# An antibody Fv against a Ligilactobacillus minor capsid protein

The target, a minor capsid protein from Ligilactobacillus: MIDLEERLQEAITSANLDLPTELYSGYLSGLDTPELRLMLLPGSQTIEEDMVGNKTRQFLAEVRMRDDDESRIQDTLYKIASFLDSEAFNLQSGNSSFTFTDLTITDFPHLIYADEGGKLIYTLDFSLTVDTYANGKD

The starting Fv, with its heavy and light variable domains: VH: EVKLVESGGGLVQPGGSLKLSCAASGITFSASYMSWVRQTPEKRLEWVAYISTIGSVAYYPDTVKGRFTISRDNAKNSLYLQMSSLRSEDTAMYYCARLGLLKGSDYDEDVWGAGTTVTVSS VL: DIQMTQSPSSLSASLGGKVTITCKASQDIDDYLAWYQHKPGKGPRLLIQYASTLQPDIPSRFTGSGSGRDYSFSISNLEPEDIAIYYCLQYLDGFTFGGGTQLEIK

Computed backbone of the complex, before any changes:
């Protein structure tokens, strides 16, 4: 099992970004503020495969934040974006299931939802490029 | 085998209480976000409750907030729904579910039980 | 709260044909839309997540499309086993099911 999402969550949480709430991999409840959630999206792509079945794969990911304080959303998501976009950013698998190659911000923080009660959801979208290994789970 | 089995449904009078149980097997229950979803007699599906992996956070729509309590016992791989102040509108088939929408299809399977029936009738 | 309007509420079609079901969200849900199949005596079955991503072991004759507020679900080459109620689900902010569509094969 690739542990990419777990390592990504840990990296953001451990970066001392002074986040206003805990980052989880999970659903937004529709009820609380602030909420901060990480999600790997379906539809990863194989960019390259070698003769033994090792692959270079691209994963899409989002960090979503639900809040009624737009300044807090902006501050929080841009802190996360700056951390992810830094030259020093790296991930190491805890079970040797992947090797991290690159992270690219595909969309900087932007609004995707607003309701009549003043609740907002912003998303930060990015891709991760990793190498995975044939029989790497064995 | 991945399996969720609900129990505890039955007939109850308005204002009464019931506790539903869901036994999980074949999944990493302690790592799973869990839900209760109900199907009304009109065949509408309604989300009823959602609980985090360790039970630290629980969410409810306004239709059941204050009357229903979701809980879990990770040592027993069990999910619960305590229902009180039951109304005729709560009559439904109640499903235990782990929604598989977070990590894509490669890792977490979407899993539902077969349901347990709650009938609230005078 | 995000409302989901699913159409039609029921429909009847011939074996081998094609049907299309739509869901409209009260506001943009950014592709956080799933499609479920529900048969009597069983729990709902996830067919499609994130608007168009087909689950493993689901035949490619099931398709999902759309964006923003407007989403469609189609079944081609209809088979008797497709008799069921179909639901959309938004999961951007909380959870809201569409009203359901009963499919019958004539």
């Amino acid at each position: 099992m690739i542990d990419l999402e777990e390592r990504l969550q840990e990296a953001i949480t451990s970066a001392n970004l002074d986040l206003p709430t805990e980052l989880y991999s999970g659903y937004l409840s529709g009820l609380d503020t602030p909420e901060l959630r990480l999600m790997l999206l379906p539809g990863s792509q194989t960019i390259e495969e070698d003769m033994v079945g090792n692959k270079t794969r691209q994963f899409l990911a989002e960090v979503r934040m639900r809040d009624d304080d737009e300044s807090r959303i902006q501050d929080t998501l841009y802190k996360i974006a700056s951390f992810l976009d830094s030259e020093a950013f790296n991930l190491q698998s805890g079970n040797s299931s992947f090797t991290f190659t690159d992270l690219t911000i595909t969309d900087f923080p932007h609004l995707i939802y607003a309701d009549e009660g003043g609740k907002l959801i912003y998303t930060l979208d990015f891709s991760l490029t990793v190498d995975t290994y044939a029989n790497g789970k064995d | 085998e991945v399996k969720l089995v609900e129990s505890g449904g039955g007939l109850v009078q308005p204002g009464g209480s019931l506790k539903l149980s869901c036994a999980a097997s074949g999944i990493t229950f302690s790592a799973s976000y869990m839900s209760w979803v109900r199907q009304t007699p009109e065949k509408r599906l309604e989300w009823v409750a959602y609980i985090s992996t360790i039970g630290s956070v629980a969410y409810y729509p306004d239709t059941v907030k204050g009357r229903f309590t979701i809980s879990r016992d990770n040592a027993k791989n069990s999910l619960y729904l305590q229902m009180s102040s039951l109304r005729s509108e709560d009559t439904a088939m109640y499903y235990c579910a782990r929604l598989g929408l977070l990590k894509g299809s490669d890792y977490d399977e979407d899993v539902w039980g077969a349901g347990t029936t709650v009938t609230v009738s005078s | 709260d995000i409302q989901m309007t699913q159409s039609p509420s029921s429909l009847s079609a011939s074996l081998g044909g094609k049907v299309t079901i739509t869901c409209k969200a009260s506001q943009d849900i950014d592709d956080y839309l799933a499609w479920y199949q529900h048969k009597p005596g069983k729990g709902p079955r996830l067919l499609i997540q994130y608007a168009s991503t087909l689950q493993p072991d689901i035949p490619s004759r099931f398709t999902g499309s759309g964006s923003g507020r407007d989403y469609s679900f189609s079944i081609s080459n209809l088979e008797p086993e497709d008799i069921a109620i179909y639901y959309c689900l938004q999961y951007l902010d909380g959870f809201t099911f569409g009203g359901g569509t009963q499919l019958e094969i004539k």

The site spans several target strands and the loops around Tyr27 and Pro42. It combines aromatic and aliphatic surface with charged residues such as Arg57, Glu62, Arg64 and Arg66, and the target's N-terminus lies alongside. Binder residues are marked heavy or light, and numbering is sequential along each chain, not by an antibody scheme.

All structures and outcomes here come from structure prediction, and no binding has been measured. Each mutant is compared with its parent, the best design up to that point.

## The heavy-chain loops and their light-chain neighbours

What does heavy T28D do in CDR-H1?

It leaves predicted binding about the same, so the parent stays. Heavy Thr28 has no stable contact with the target, and the aspartate only grazes target Met1. A few contacts shift elsewhere, but this position seems too peripheral to matter much.

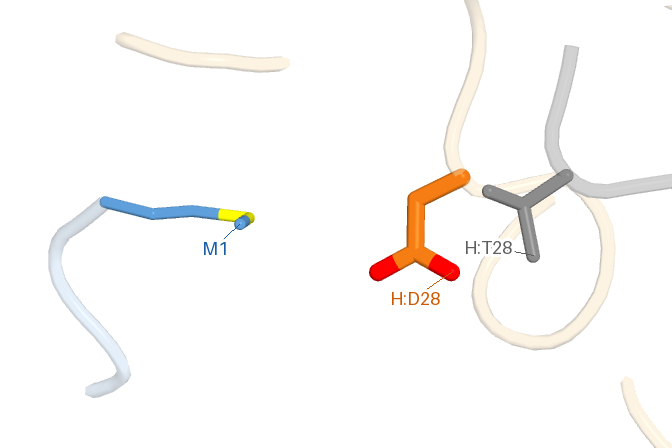
Heavy T28D beside target Met1, with the old side chain in gray, the new one in orange and the target in blue. Dashes in these pictures mark polar contacts in a single prediction; the text goes by what most predictions agree on, which may be fewer bonds.

What happens with heavy Y107V in CDR-H3?

The mutant is a poorer predicted binder and is dropped. Heavy Tyr107 rests against target Met1 and Ile2, whereas with valine the Fv cannot be placed reliably. A short, branched side chain probably lacks the ring's reach.

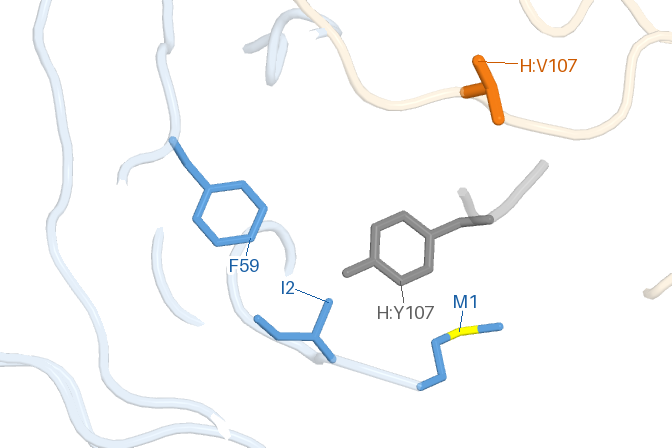
Heavy Y107V laid onto the parent's pose, with target Met1, Ile2 and Phe59.

How do heavy L101Q, G104R and Y107L fare together with light G94H?

The combination is expected to hurt and is not kept. In the parent, heavy Leu101 lies against target Tyr27 and hydrogen bonds to it through its own backbone. Heavy Gly104 skims target Pro42, heavy Tyr107 covers the target's N-terminus, and light Gly94 pairs backbones with target Leu28. The mutant's binding geometry is uncertain, and no single change can be blamed.

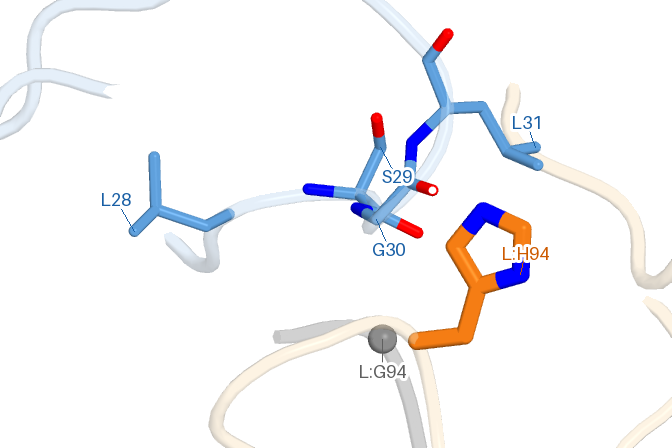
Light G94H laid onto the parent's pose, beside target Leu28, Ser29, Gly30 and Leu31.

What follows from heavy G100Y?

This mutant is a poorer predicted binder, so the glycine stays. Heavy Gly100 only brushes target Tyr27, and the tyrosine version yields no dependable complex. There may be no room for a ring, or CDR-H3 may need glycine's flexibility here.

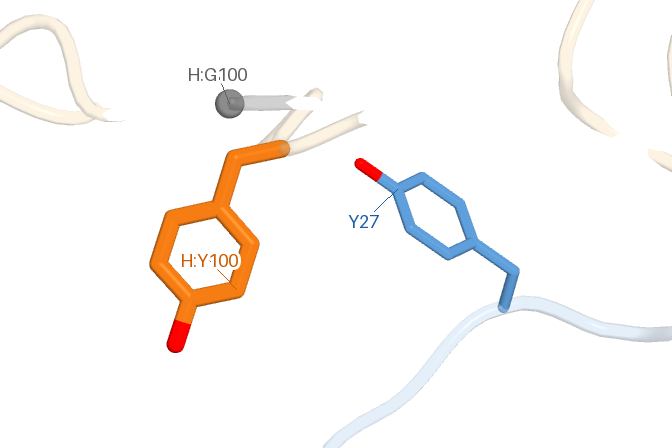
Heavy G100Y superimposed on the parent's pose, next to target Tyr27.

What about heavy Y33T, Y59Q and G104M with light D28L?

The result is a far poorer predicted binder, and it is discarded. In the parent, heavy Tyr33 sits on target Ser25 and Gly26, while heavy Tyr59 covers target Ser29, Leu31 and Asp32 and hydrogen bonds to Glu35 and Arg37. Heavy Gly104 and light Asp28 make only glancing contact. Losing the tyrosines is a plausible cause, but neither change is isolated, and the mutant has no trustworthy structure to inspect.

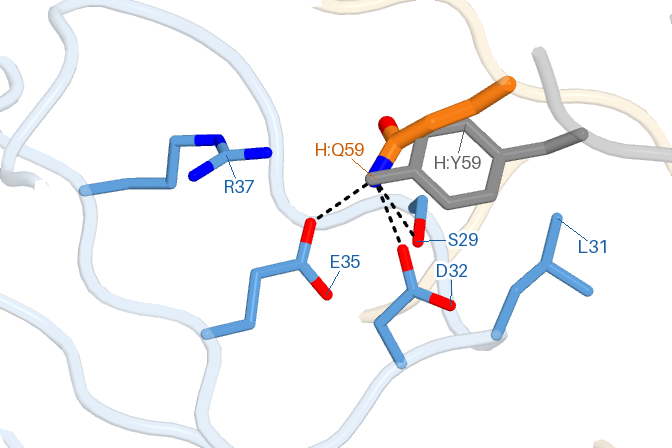
Heavy Y59Q with target Ser29, Leu31, Asp32, Glu35 and Arg37.

## The middle of CDR-H3

How does heavy L102G affect the design?

It gives a far better predicted binder, which becomes the parent. Heavy Leu102 leans on target Gly26 and Tyr27, while the glycine lies lightly along a different target stretch, Met39 to Pro42. Heavy Asp106 now meets target Ile2, and heavy Tyr107 hydrogen bonds to the backbone of target Glu5, although heavy Lys103 loses its salt bridge to target Glu6. Glycine probably lets the loop settle differently, a gain that can outweigh a side chain's own contacts.

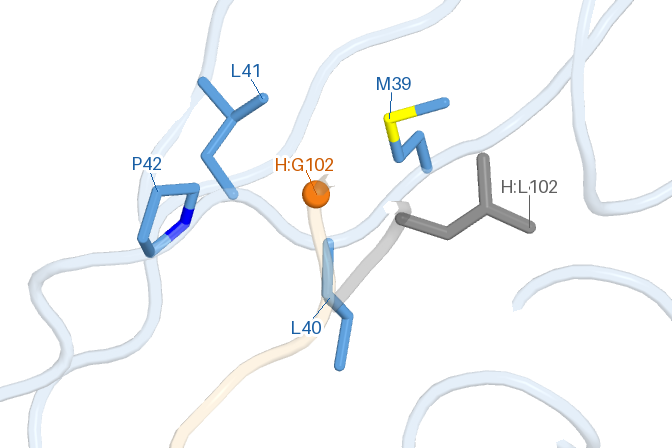
Heavy L102G with the earlier binder laid onto the new pose, beside target Met39, Leu40, Leu41 and Pro42.

What does heavy D106T do in the same loop?

It is expected to hurt and is not carried forward. Heavy Asp106 touches target Ile2 and forms a salt bridge with Arg57, whereas the neutral threonine merely grazes target Pro42. Heavy Lys103 and Tyr107 also lose their polar links to target Glu5, suggesting that the aspartate helps position this version of the loop.

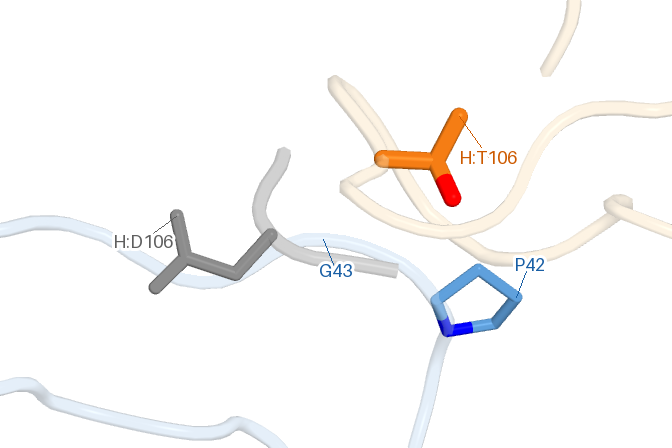
Heavy D106T with the earlier binder laid onto the new pose, near target Pro42 and Gly43.

## The light-chain loops

What comes of light T53I in CDR-L2?

The mutant is a better predicted binder and takes over as parent. Both side chains rest on target Pro42, so the contacts alone do not explain the gain. Isoleucine may simply be a better nonpolar match for the proline ring.

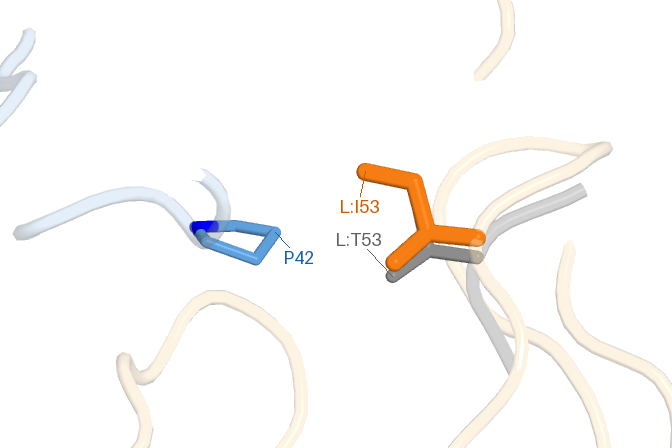
Light T53I next to target Pro42.

What comes of light G94L in CDR-L3?

This change is expected to hurt badly and is rejected. Light Gly94 makes a backbone-to-backbone hydrogen bond with target Leu28, and with leucine no convincing complex emerges. Such a close approach probably leaves little space for a side chain, which also fits the earlier mutant containing light G94H.

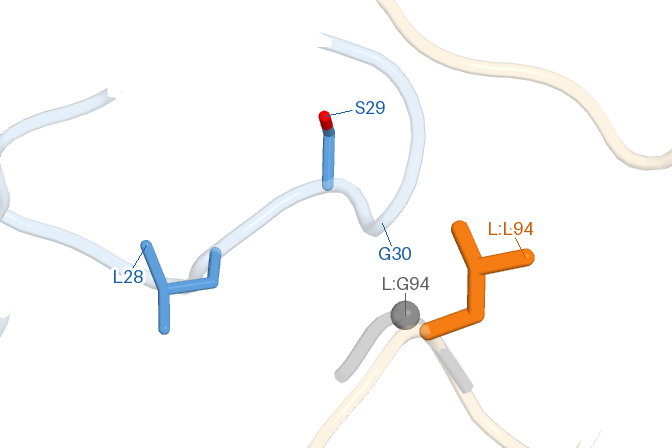
Light G94L beside target Leu28, Ser29 and Gly30.

## CDR-H2 and CDR-H3

How does heavy V57T fare?

Predicted binding is essentially unchanged, and the parent stays. Heavy Val57 sits against target Tyr24, which threonine only brushes, while heavy Tyr50 gains a hydrogen bond to the backbone of target Tyr27. These small effects may cancel.

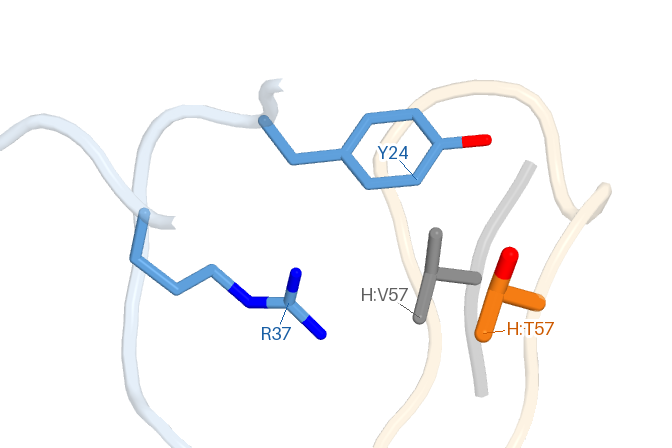
Heavy V57T with target Tyr24 and Arg37.

And heavy S56N, next door?

It is expected neither to help nor to hurt, and is not kept. Heavy Ser56 scarcely reaches target Tyr24, whereas asparagine hydrogen bonds to it. An added hydrogen bond need not pay, perhaps because both partners give up bonds to water to form it.

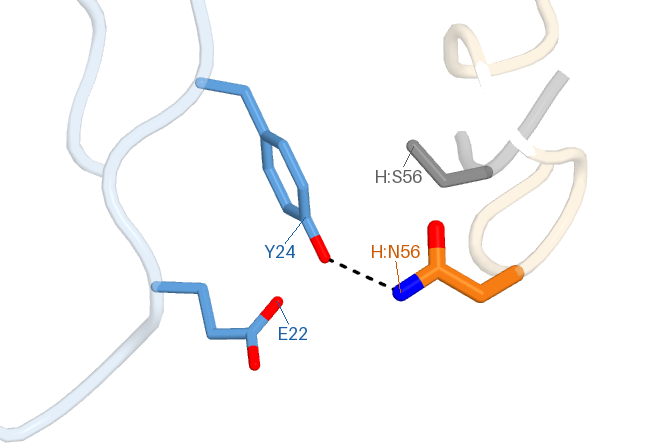
Heavy S56N near target Glu22 and Tyr24.

What does heavy S105N do in CDR-H3?

The mutant is about as good a predicted binder as the parent, which is retained. Heavy Ser105 has faint contact with target Ser44 and Arg57, and asparagine finds no lasting partner. Little seems to depend on this side chain.

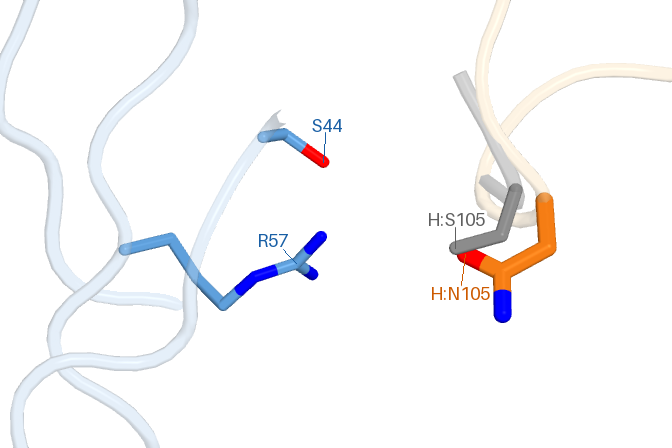
Heavy S105N with target Ser44 and Arg57.

What happens when heavy V57T, L99P, K103E and Y107D are combined?

They make a poorer predicted binder, and the set is dropped. Heavy Thr57 still meets target Tyr24, but heavy Pro99 loses most of leucine's contact with target Tyr27. Heavy Glu103 puts a negative charge near target Glu5, where lysine forms a salt bridge.

The parent's heavy Tyr107 nestles against target Ile2, Glu5 and Leu40 and hydrogen bonds to the backbone of Leu4 and Glu5, and aspartate keeps none of this. A backbone bond between heavy Gly102 and target Leu41 also disappears. Lost packing and charge repulsion may both contribute.

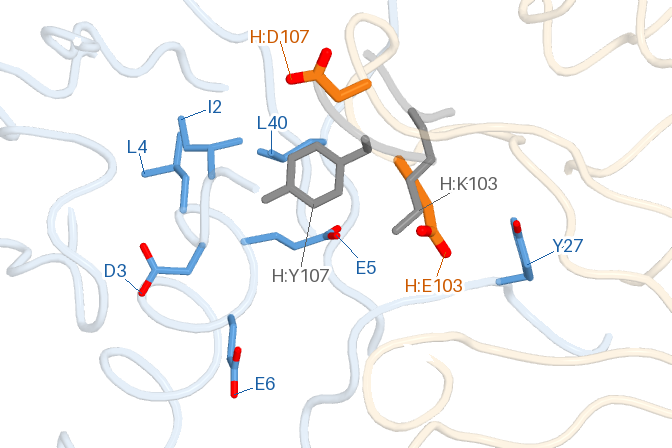
Heavy Y107D and K103E with target Ile2 through Glu6, Tyr27 and Leu40.

## CDR-L3 and CDR-H3

What is the effect of light L92Q?

The mutant is a far poorer predicted binder, so leucine remains. Light Leu92 fits against target Ile112, Tyr113 and Ile121, and its backbone hydrogen bonds to target Arg64. Glutamine holds no stable contact, the Fv shifts, and heavy Gly102 and Tyr107 lose bonds to the target backbone. This hydrophobic patch appears to help orient the whole Fv.

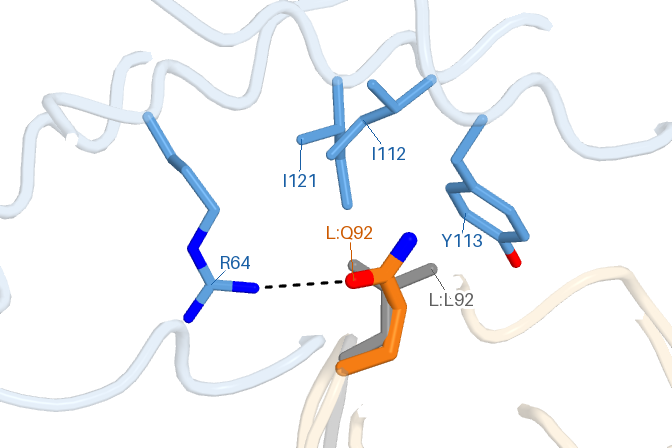
Light L92Q with target Arg64, Ile112, Tyr113 and Ile121.

What happens when heavy L99F, K103E, G104Y and D108A are combined?

They make a better predicted binder, and all are carried forward. Heavy Phe99 keeps leucine's contact with target Tyr27 and adds a hydrogen bond from its own backbone. Heavy Tyr104 and Ala108 have no steady partners, and the residues they replace hardly touch the target.

The largest difference in contacts is at heavy position 103. Where lysine pairs with target Glu5, glutamate forms a salt bridge with target Arg57 and tucks against target Leu40, Pro42 and Phe59. It also pairs backbones with Leu40 and hydrogen bonds to Gly43 and Ser44. Heavy Asp106 meanwhile gives up its own bridge to that arginine.

Heavy K103E cannot take sole credit. In the earlier combination the same glutamate sits near target Glu5, so its value probably depends on how the rest of the loop places it.

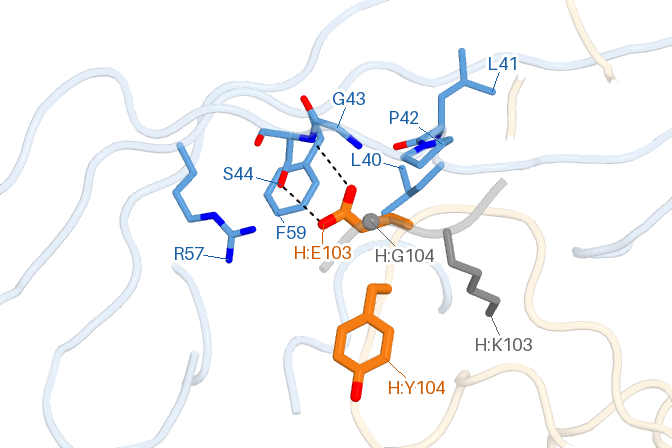
Heavy K103E and G104Y with target Leu40 through Ser44, Arg57 and Phe59.

How do heavy G102P, E103D and Y107E fare with light Y91W?

Together they are expected to hurt, and the parent stands. Heavy Pro102 gains contact with target Glu5 and Leu40, and light Trp91 with target Tyr27 and Met39, where their predecessors touch the target only lightly. However, heavy Asp103 loses the glutamate's whole network and just skims target Met1, and heavy Glu107 loses tyrosine's contact with that methionine. Heavy Phe99 and Leu101 also lose their backbone bonds to target Tyr27. A stiffer loop and a shorter acid could both be responsible.

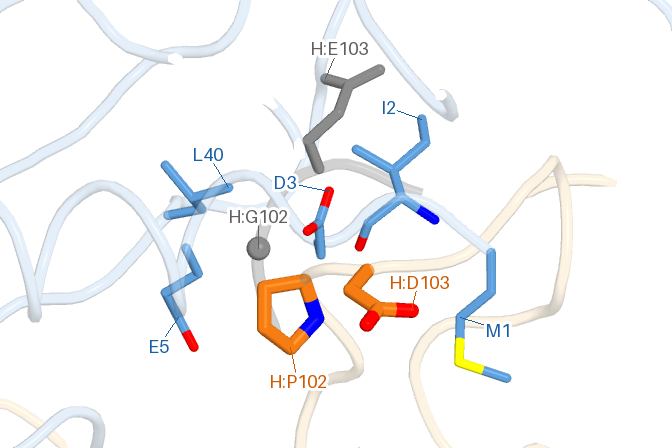
Heavy E103D and G102P with the earlier binder laid onto the new pose, near target Met1, Glu5 and Leu40.

## The interface as a whole

The best design carries heavy L99F, L102G, K103E, G104Y and D108A with light T53I. It is a far better predicted binder than the starting Fv, and its interface is modelled with confidence.

Its sequence: VH: EVKLVESGGGLVQPGGSLKLSCAASGITFSASYMSWVRQTPEKRLEWVAYISTIGSVAYYPDTVKGRFTISRDNAKNSLYLQMSSLRSEDTAMYYCARFGLGEYSDYAEDVWGAGTTVTVSS VL: DIQMTQSPSSLSASLGGKVTITCKASQDIDDYLAWYQHKPGKGPRLLIQYASILQPDIPSRFTGSGSGRDYSFSISNLEPEDIAIYYCLQYLDGFTFGGGTQLEIK

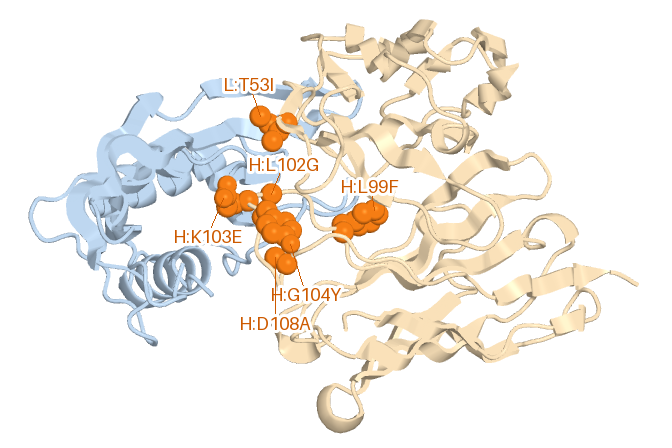
The final complex, with the target in pale blue, the binder in pale orange and the side chains that differ from the start as orange spheres.

What does this target want from a binder?

The predictions favor nonpolar side chains on its hydrophobic patches. Target Tyr27 is met by heavy Tyr50, Phe99 and Leu101 and light Phe95. Target Pro42 takes light Tyr50 and Ile53, while target Tyr113 and Ile121 take light Leu92. Tyrosines at heavy 33, 59 and 107 add further packing, though only the last is tested alone.

For the target's arginines, the favored design supplies acids: heavy Glu103 for Arg57 and light Asp93 for Arg66. The predictions also favor glycine at heavy 100, heavy 102 and light 94, probably for flexibility or close backbone approach.

They disfavor bulk at those glycines, a polar replacement for light Leu92, shortening heavy Tyr107, and leaving target Arg57 without an acidic partner. Modest polar changes at heavy 28, 56, 57 and 105 are expected to make little difference.